# Side-chain replacements in a minibinder against a DUF493 domain-containing protein

The target is a DUF493 domain-containing protein from Bacteroidota.

Target sequence: MSTEKDIQSFREKLEAVSEWPSLYMFKFIVEAEKQEEIKDIFENHEVIVKPSSKGKYVSLTIKMLASSAEQIIEKYLETNKVEGVIAL

Starting binder sequence: SSLDEAELYKAVDAAAAIPDEAERNRRLLEILEKIERDPRSFARIAWGKSDGYVASGLARRMVEVYRKGPLFPKLIEQFEEALRIYKAILAAQ

The predicted pose of the binder on its target:
């Protein structure tokens, strides 16, 4: 997910919003034991957690006031290091 | 021969509207089986709009529908496989 071409294409899509700051919503699915790794990346933000019916997975939702596309991309690069994370 | 995102979205919404739980789950399983038969097409649908960064709107809708049922682990496995396939497609370009 992290080639320079992928990052540039995604940055351009984010820049198309054209107005900053922007309230950006992150949503991730991870195995339940991985949730603390995501929470640590967003330590100064509220993380809303919803378990799956069997509890193996959790959904994490974070709203972040982003000043730039770079801030959003940085969070995706950090969270992408967590094994098995799915960004929605 | 390839999957159609709009048709998948309609199928998910139609299944979600079924009141009988057993029939709803049967229809939801049929959708996952259809995806399983064409994994490259699904990979492009699920991950292609953001070049693998963020799953598509179809993917978000599927999570909303499947999350409280017994097929959610299977859905997540298919999303993960789709991402691996999509990254392989990108690497080959």
């Amino acid at each position: 997910m992290s080639t320079e071409k992928d990052i540039q294409s995604f940055r351009e899509k984010l820049e198309a919003v054209s107005e900053w700051p922007s309230l950006y919503m992150f949503k991730f699915i991870v195995e339940a034991e991985k949730q603390e790794e995501i929470k640590d990346i967003f330590e100064n933000h509220e993380v809303i957690v919803k378990p799956s019916s069997k509890g193996k997975y959790v959904s994490l939702t974070i709203k972040m006031l982003a000043s730039s596309a770079e801030q959003i991309i940085e969070k995706y690069l950090e969270t992408n290091k967590v094994e098995g994370v799915i960004a929605l | 021969s390839s999957l159609d995102e709009a048709e998948l979205y309609k199928a998910v919404d139609a299944a979600a509207a079924i009141p009988d739980e057993a029939e709803r789950n049967r229809r939801l399983l049929e959708i996952l089986e259809k995806i399983e038969r064409d994994p490259r097409s699904f990979a492009r649908i699920a991950w292609g709009k953001s070049d693998g960064y963020v799953a598509s709107g179809l993917a978000r809708r599927m999570v909303e529908v499947y999350r409280k049922g017994p097929l959610f682990p299977k859905l997540i496995e298919q999303f993960e496989e789709a991402l691996r396939i999509y990254k392989a497609i990108l690497a080959a370009q």

Nothing here is measured in a laboratory: the structures are computed, and each effect is judged from the predicted interface.

## Helix 4 and the loop that follows it

The first mutant carries R67→F in binder helix 4 and is predicted to be a far better binder than the starting design. R67 lies against target K50 and hydrogen-bonds to the backbones of target K50 and S53. F67 gives up these bonds and packs against target I29, K50, P51, S52 and S59, while binder K68 gains a hydrogen bond to the backbone of target P51. A flat, nonpolar ring probably covers this patch of strands better than a flexible, positive side chain beside a target lysine. The replacement is carried forward.

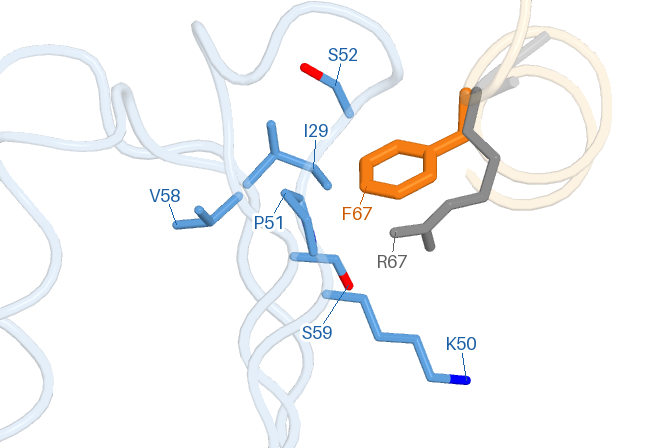
Binder R67→F with target I29, K50, P51, S52, V58 and S59, showing the old side chain in gray, the new one in orange and the target residues in blue. Throughout, dashed lines are the polar contacts of just the one model drawn; the text counts only contacts that most of the models share.

For the K68→G mutant, predicted affinity falls relative to the best design so far. This loop position trades its hydrogen bond to the backbone of target P51 for one from its own backbone to target S53, and binder D51 loses contact with target D6. The new bond may be a poor substitute, or glycine may loosen the loop next to binder F67. K68 is retained.

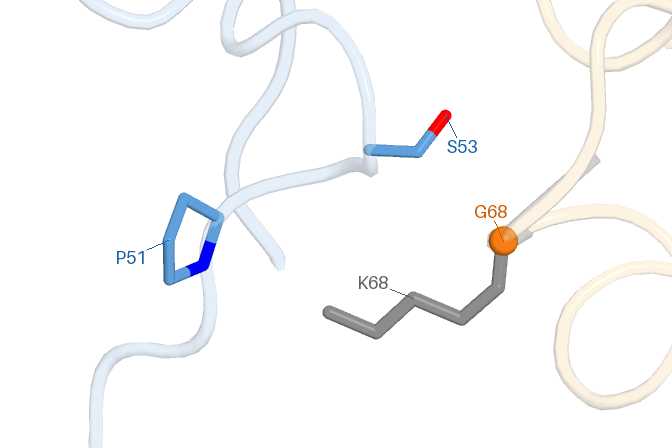
Binder K68→G with target P51 and S53.

## The loop after helix 3 and positions in the helices

Set against the best design so far, the D51→R mutant is computed to bind about the same. Binder D51, in the loop after helix 3, sits close to the like charge of target D6. Arginine turns that pairing into a salt bridge, but binder S50 loses its packing against target F10. The changes may cancel, or the charge pair may matter little, as is common where water screens it. The replacement is not kept.

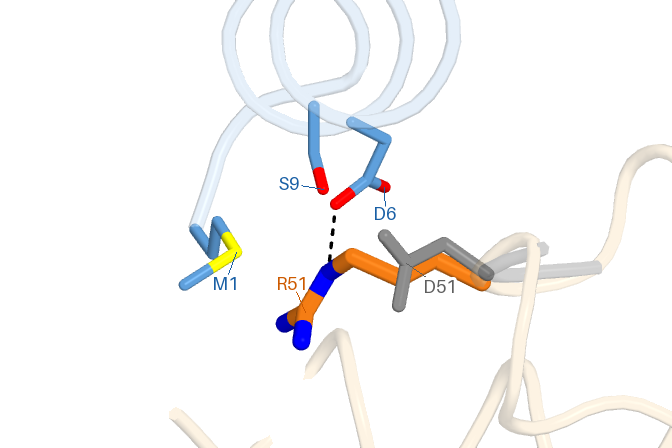
Binder D51→R with target M1, D6 and S9.

Given Y53→L and A55→G together in the same loop, binding is expected to improve. Binder Y53 rests against target D6, I7 and L77, whereas L53 meets the aromatic rings of target F10 and Y76. Binder G55 loses the alanine's contact with target L88 but preserves the main-chain hydrogen bond with target A87. Leucine may fit the aromatic patch well, and glycine may let the loop settle, but their contributions cannot be separated. Both are carried forward.

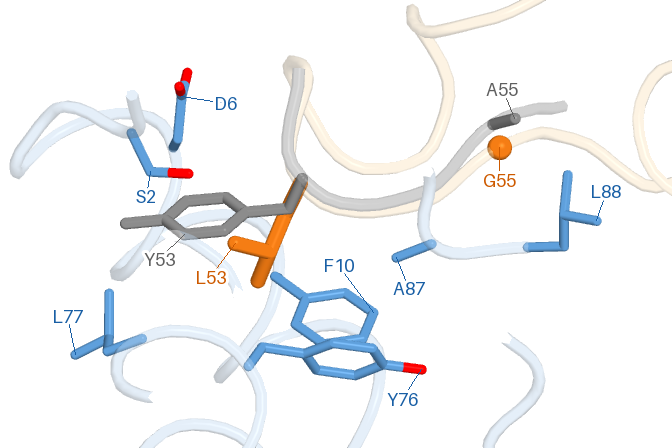
Binder Y53→L and A55→G with target S2, D6, F10, Y76, L77, A87 and L88.

The mutant combining G52→R and K87→W is predicted to be a far worse binder than the best design so far. Beforehand, binder G52 in the loop only grazes target S2, and K87 in helix 5 lies against target M1. The mutant cannot be placed reliably on the target, so its contacts are unknown. Either larger side chain might crowd the target's N-terminus, or the loop might need glycine's flexibility. Neither replacement is kept.

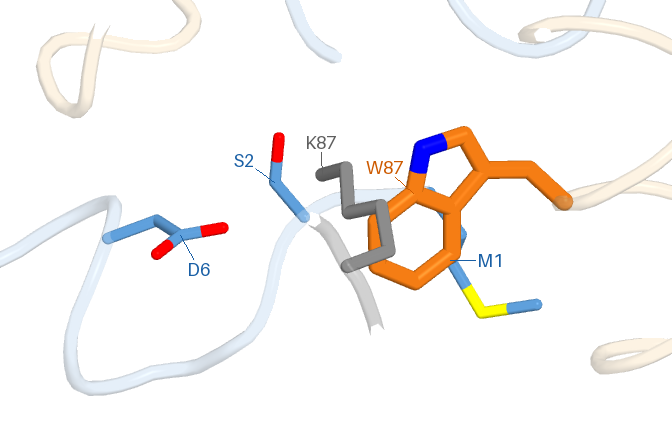
Binder K87→W, overlaid on the earlier design's pose, with target M1, S2 and D6.

For the mutant with E30→K and D51→N, predicted affinity stays about level with the best design so far. Binder position 30, in helix 2, makes no persistent contact with either charge. Binder N51 removes the like-charge pairing with target D6, but only brushes that residue and loses the hydrogen bond to target S9. Any relief from repulsion may be offset by the lost contact. The pair is set aside.

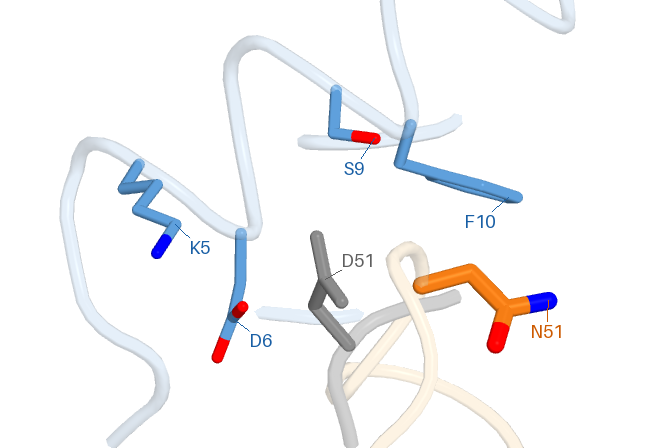
Binder D51→N with target K5, D6, S9 and F10.

Compared with the best design so far, the G48→D mutant is modelled to bind far more weakly. Binder G48, just after helix 3, has no stable contact with the target, and the mutant yields no dependable arrangement, so contacts do not explain the result. One possibility is that the loop needs a backbone shape or a tight fit that glycine allows and aspartate does not. G48 stays.

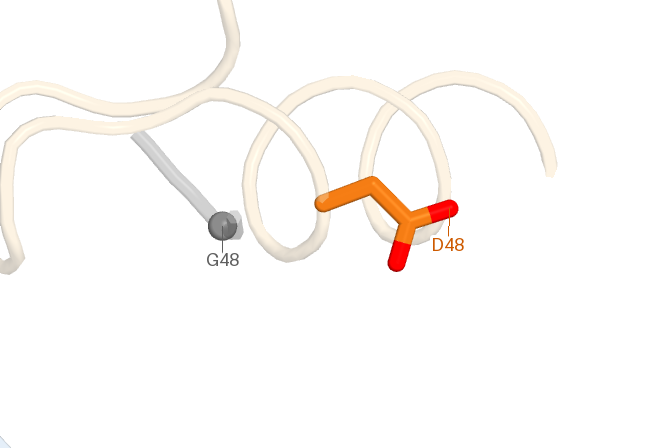
Binder G48→D, overlaid on the earlier design's pose, with no target residue near enough to draw.

Given D51→A and F67→V, binding is expected to be greatly diminished. In the best design so far, binder D51 touches target D6 and hydrogen-bonds to target S9, while binder F67 spans target I29, K50, P51, S52, V58 and S59. The mutant's position on the target is uncertain. A short, branched valine would plausibly cover less of that surface and suit a helix less well, although neither replacement is tested alone. Both are discarded.

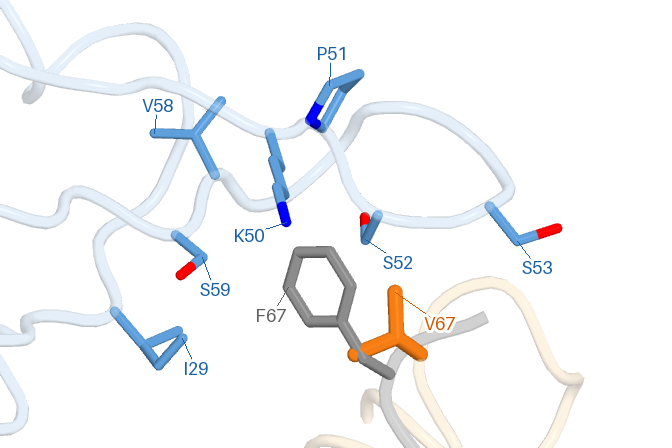
Binder F67→V, overlaid on the earlier design's pose, with target I29, K50, P51, S52, S53, V58 and S59.

## Helix 5 and the contact with the target's N-terminal helix

The L83→K mutant is predicted to be a better binder than the best design so far. L83, in binder helix 5, makes no lasting contact with the target, whereas K83 hydrogen-bonds to target N80. Elsewhere, binder D51 gains packing against target I7 and a hydrogen bond to the backbone of target F10, and its charge no longer sits close to that of target D6. Lysine probably helps by reaching a polar partner with which leucine cannot bond. K83 is carried forward.

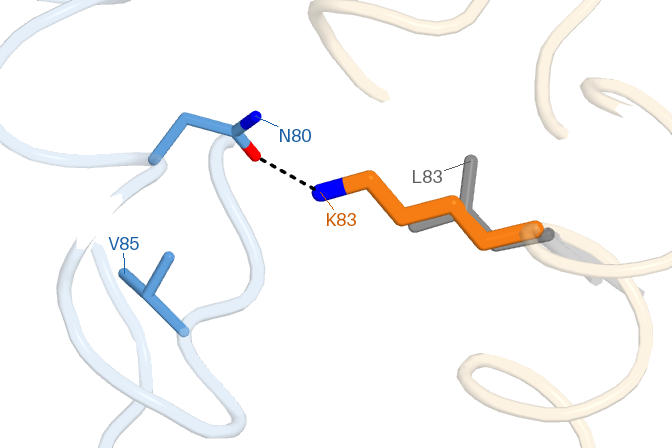
Binder L83→K with target N80 and V85.

For the F79→N mutant, predicted affinity falls sharply relative to the best design so far. Binder F79, one helical turn from K83, packs against target I86, and with asparagine no trustworthy complex emerges. A small polar amide is likely a poor partner for the isoleucine, and losing the ring could also disturb the binder's own packing. F79 is retained.

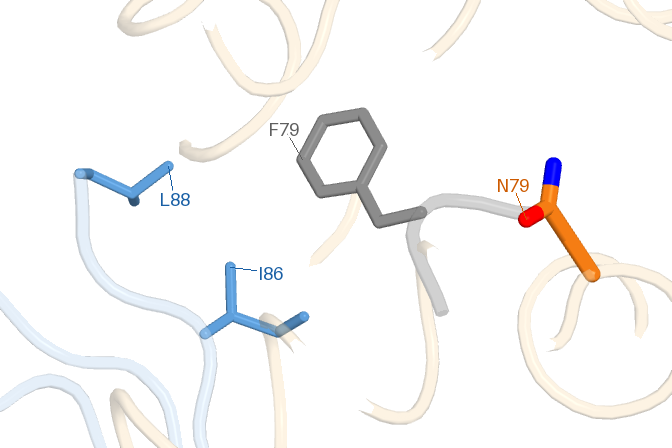
Binder F79→N, overlaid on the earlier design's pose, with target I86 and L88.

The D51→G mutant and the best design so far are computed to bind about equally. Binder D51 lies against target D6, I7 and S9 and hydrogen-bonds to the backbones of target S9 and F10, while glycine merely skims target T3 and D6. These aspartate contacts therefore seem to add little net benefit, perhaps because a carboxylate must shed water to make them. The replacement is not adopted.

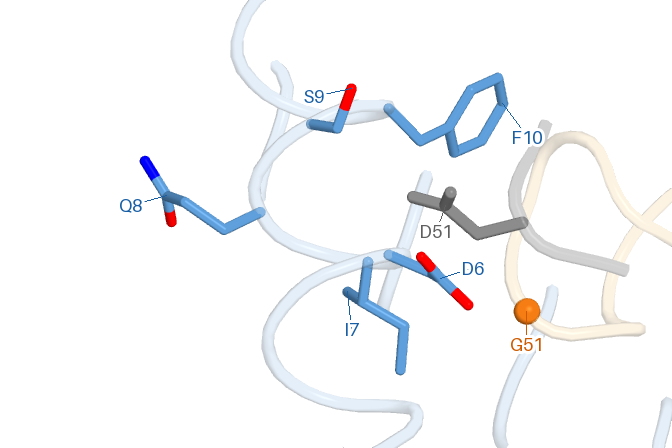
Binder D51→G with target D6, I7, Q8, S9 and F10.

Given F72→Q and K87→L, at opposite ends of binder helix 5, much weaker binding is expected. F72 packs against target I29, S52 and Y57, whereas K87 has no consistent contact at this stage. The mutant has no well-defined placement on the target. Glutamine would plausibly be a poor stand-in for a ring on this largely nonpolar patch, but an effect of position 87 cannot be excluded. Neither replacement is kept.

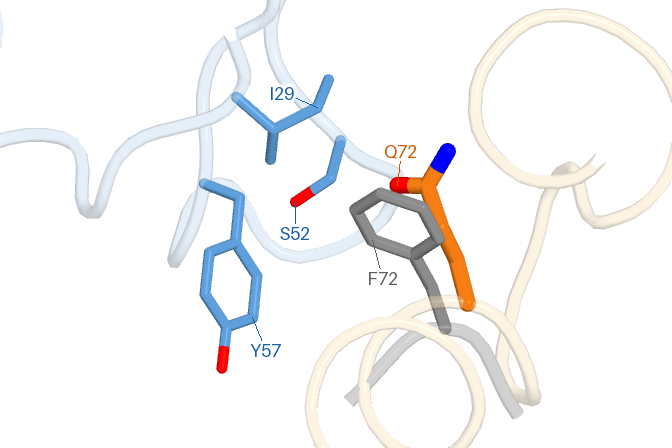
Binder F72→Q, overlaid on the earlier design's pose, with target I29, S52 and Y57.

## The target's C-terminal segment and the surfaces flanking it

The mutant with G55→V and F67→W is predicted to be a worse binder than the best design so far. Binder V55 keeps the main-chain bond with target A87 and adds packing against target L88, and binder V54 now touches target A87. Binder W67 retains the phenylalanine's contacts except target K50. However, binder R60 and K68 lose their hydrogen bonds to the backbones of target L88 and P51, respectively, and binder V63 parts from target I29. Extra bulk at either site may displace neighbouring contacts. G55 and F67 remain.

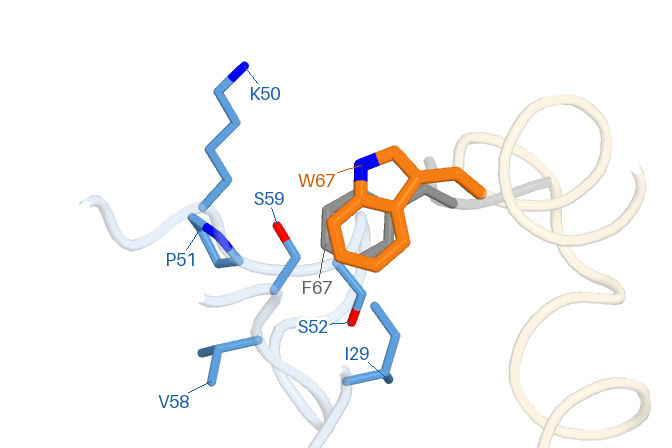
Binder F67→W with target I29, K50, P51, S52, V58 and S59.

For the mutant with W47→M and K49→R, computed affinity drops below that of the best design so far. W47, in binder helix 3, rests against target I86, a contact that methionine does not maintain. Binder position 49 hydrogen-bonds through its backbone to target K13 with either side chain. Binder K83 gains a bond to the backbone of target V85, while binder D51 loses its contacts with target I7 and F10. Reduced cover of target I86 is a plausible cause, though the replacements are not separated. Both are dropped.

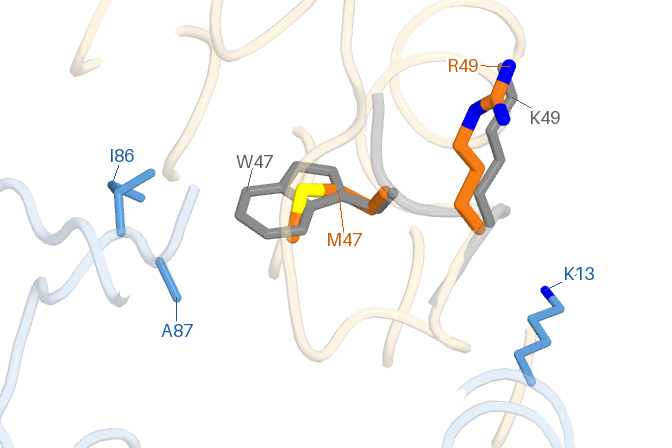
Binder W47→M and K49→R with target K13, I86 and A87.

Against the best design so far, the mutant with I76→V and E80→L in helix 5 is modelled to bind more tightly. Binder I76 contacts target I29 and Y57, whereas V76 contacts target Y57 and I86. Binder E80 scarcely reaches target G84 and I86, but L80 packs against both. Together the replacements appear to give target I86 a more complete nonpolar surround, and neither can be credited alone. Both are carried forward.

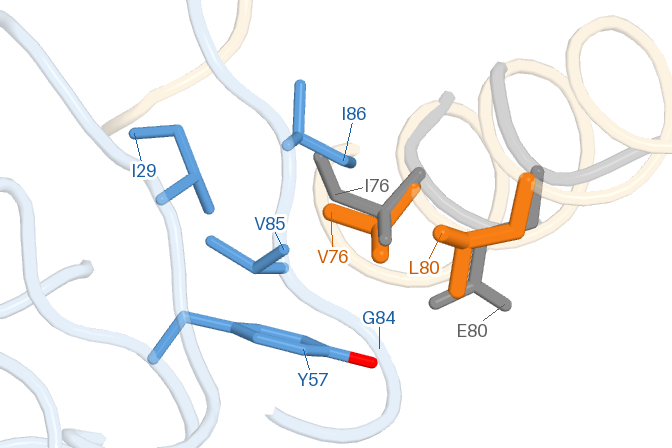
Binder I76→V and E80→L with target I29, Y57, G84, V85 and I86.

Given K49→Q and D51→S, binding is expected to be essentially unaltered. Binder Q49 preserves the hydrogen bond to target K13, which is made by the binder's backbone. Binder S51 still touches target D6 but lacks the aspartate's contacts with target I7, S9 and F10, consistent with the earlier tolerance of glycine here. Neither replacement is adopted.

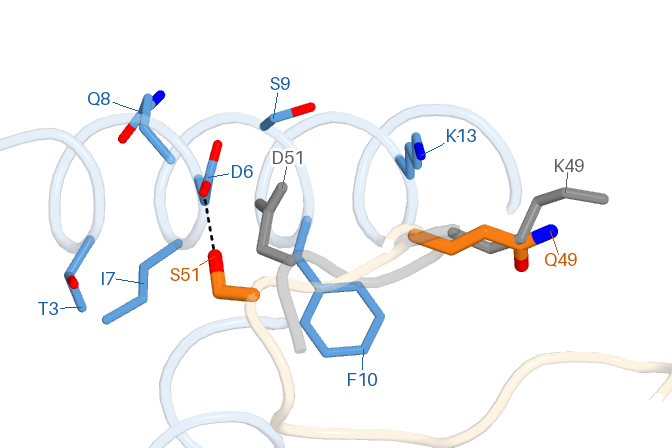
Binder K49→Q and D51→S with target T3, D6, I7, Q8, S9, F10 and K13.

## The interface as a whole

The best design overall carries R67→F, Y53→L, A55→G, L83→K, I76→V and E80→L. Its interface is modelled with confidence, and it is predicted to bind far better than the starting design.

Final binder sequence: SSLDEAELYKAVDAAAAIPDEAERNRRLLEILEKIERDPRSFARIAWGKSDGLVGSGLARRMVEVYFKGPLFPKLVEQFLEAKRIYKAILAAQ

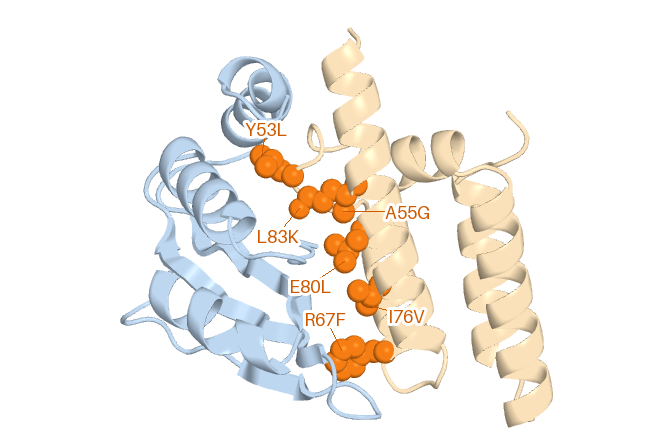
The final complex, with the target in pale blue, the binder in pale orange and the side chains that differ from the start as orange spheres.

The predictions favor nonpolar cover of the target's strands and C-terminal segment. Phenylalanine at binder position 67 suits the patch formed by target I29, K50 to S52, V58 and S59, and binder F72 extends that cover to target Y57. Around target I86, the favored arrangement combines aromatic W47 and F79 with aliphatic V76 and L80 on the binder. Of these positions, only 67 and 79 are tested individually.

In the binder loop after helix 3, the predictions favor glycine at 48, together with the pairing of L53 against target F10 and G55 bonded to the backbone of target A87. Lysines at binder positions 68 and 83 supply hydrogen bonds to target P51 and N80, respectively. Binder position 51 accepts arginine, asparagine, glycine or serine with little predicted change, so tuning its charge appears to offer little.

The predictions argue against aspartate at binder position 48, glycine at 68 and a small polar residue at 79. With less certainty, because the replacements come in pairs, they also discourage removing the rings at 47 and 72, exchanging F67 for valine or tryptophan, adding bulk at 52 or 55, and placing large nonpolar residues at 87.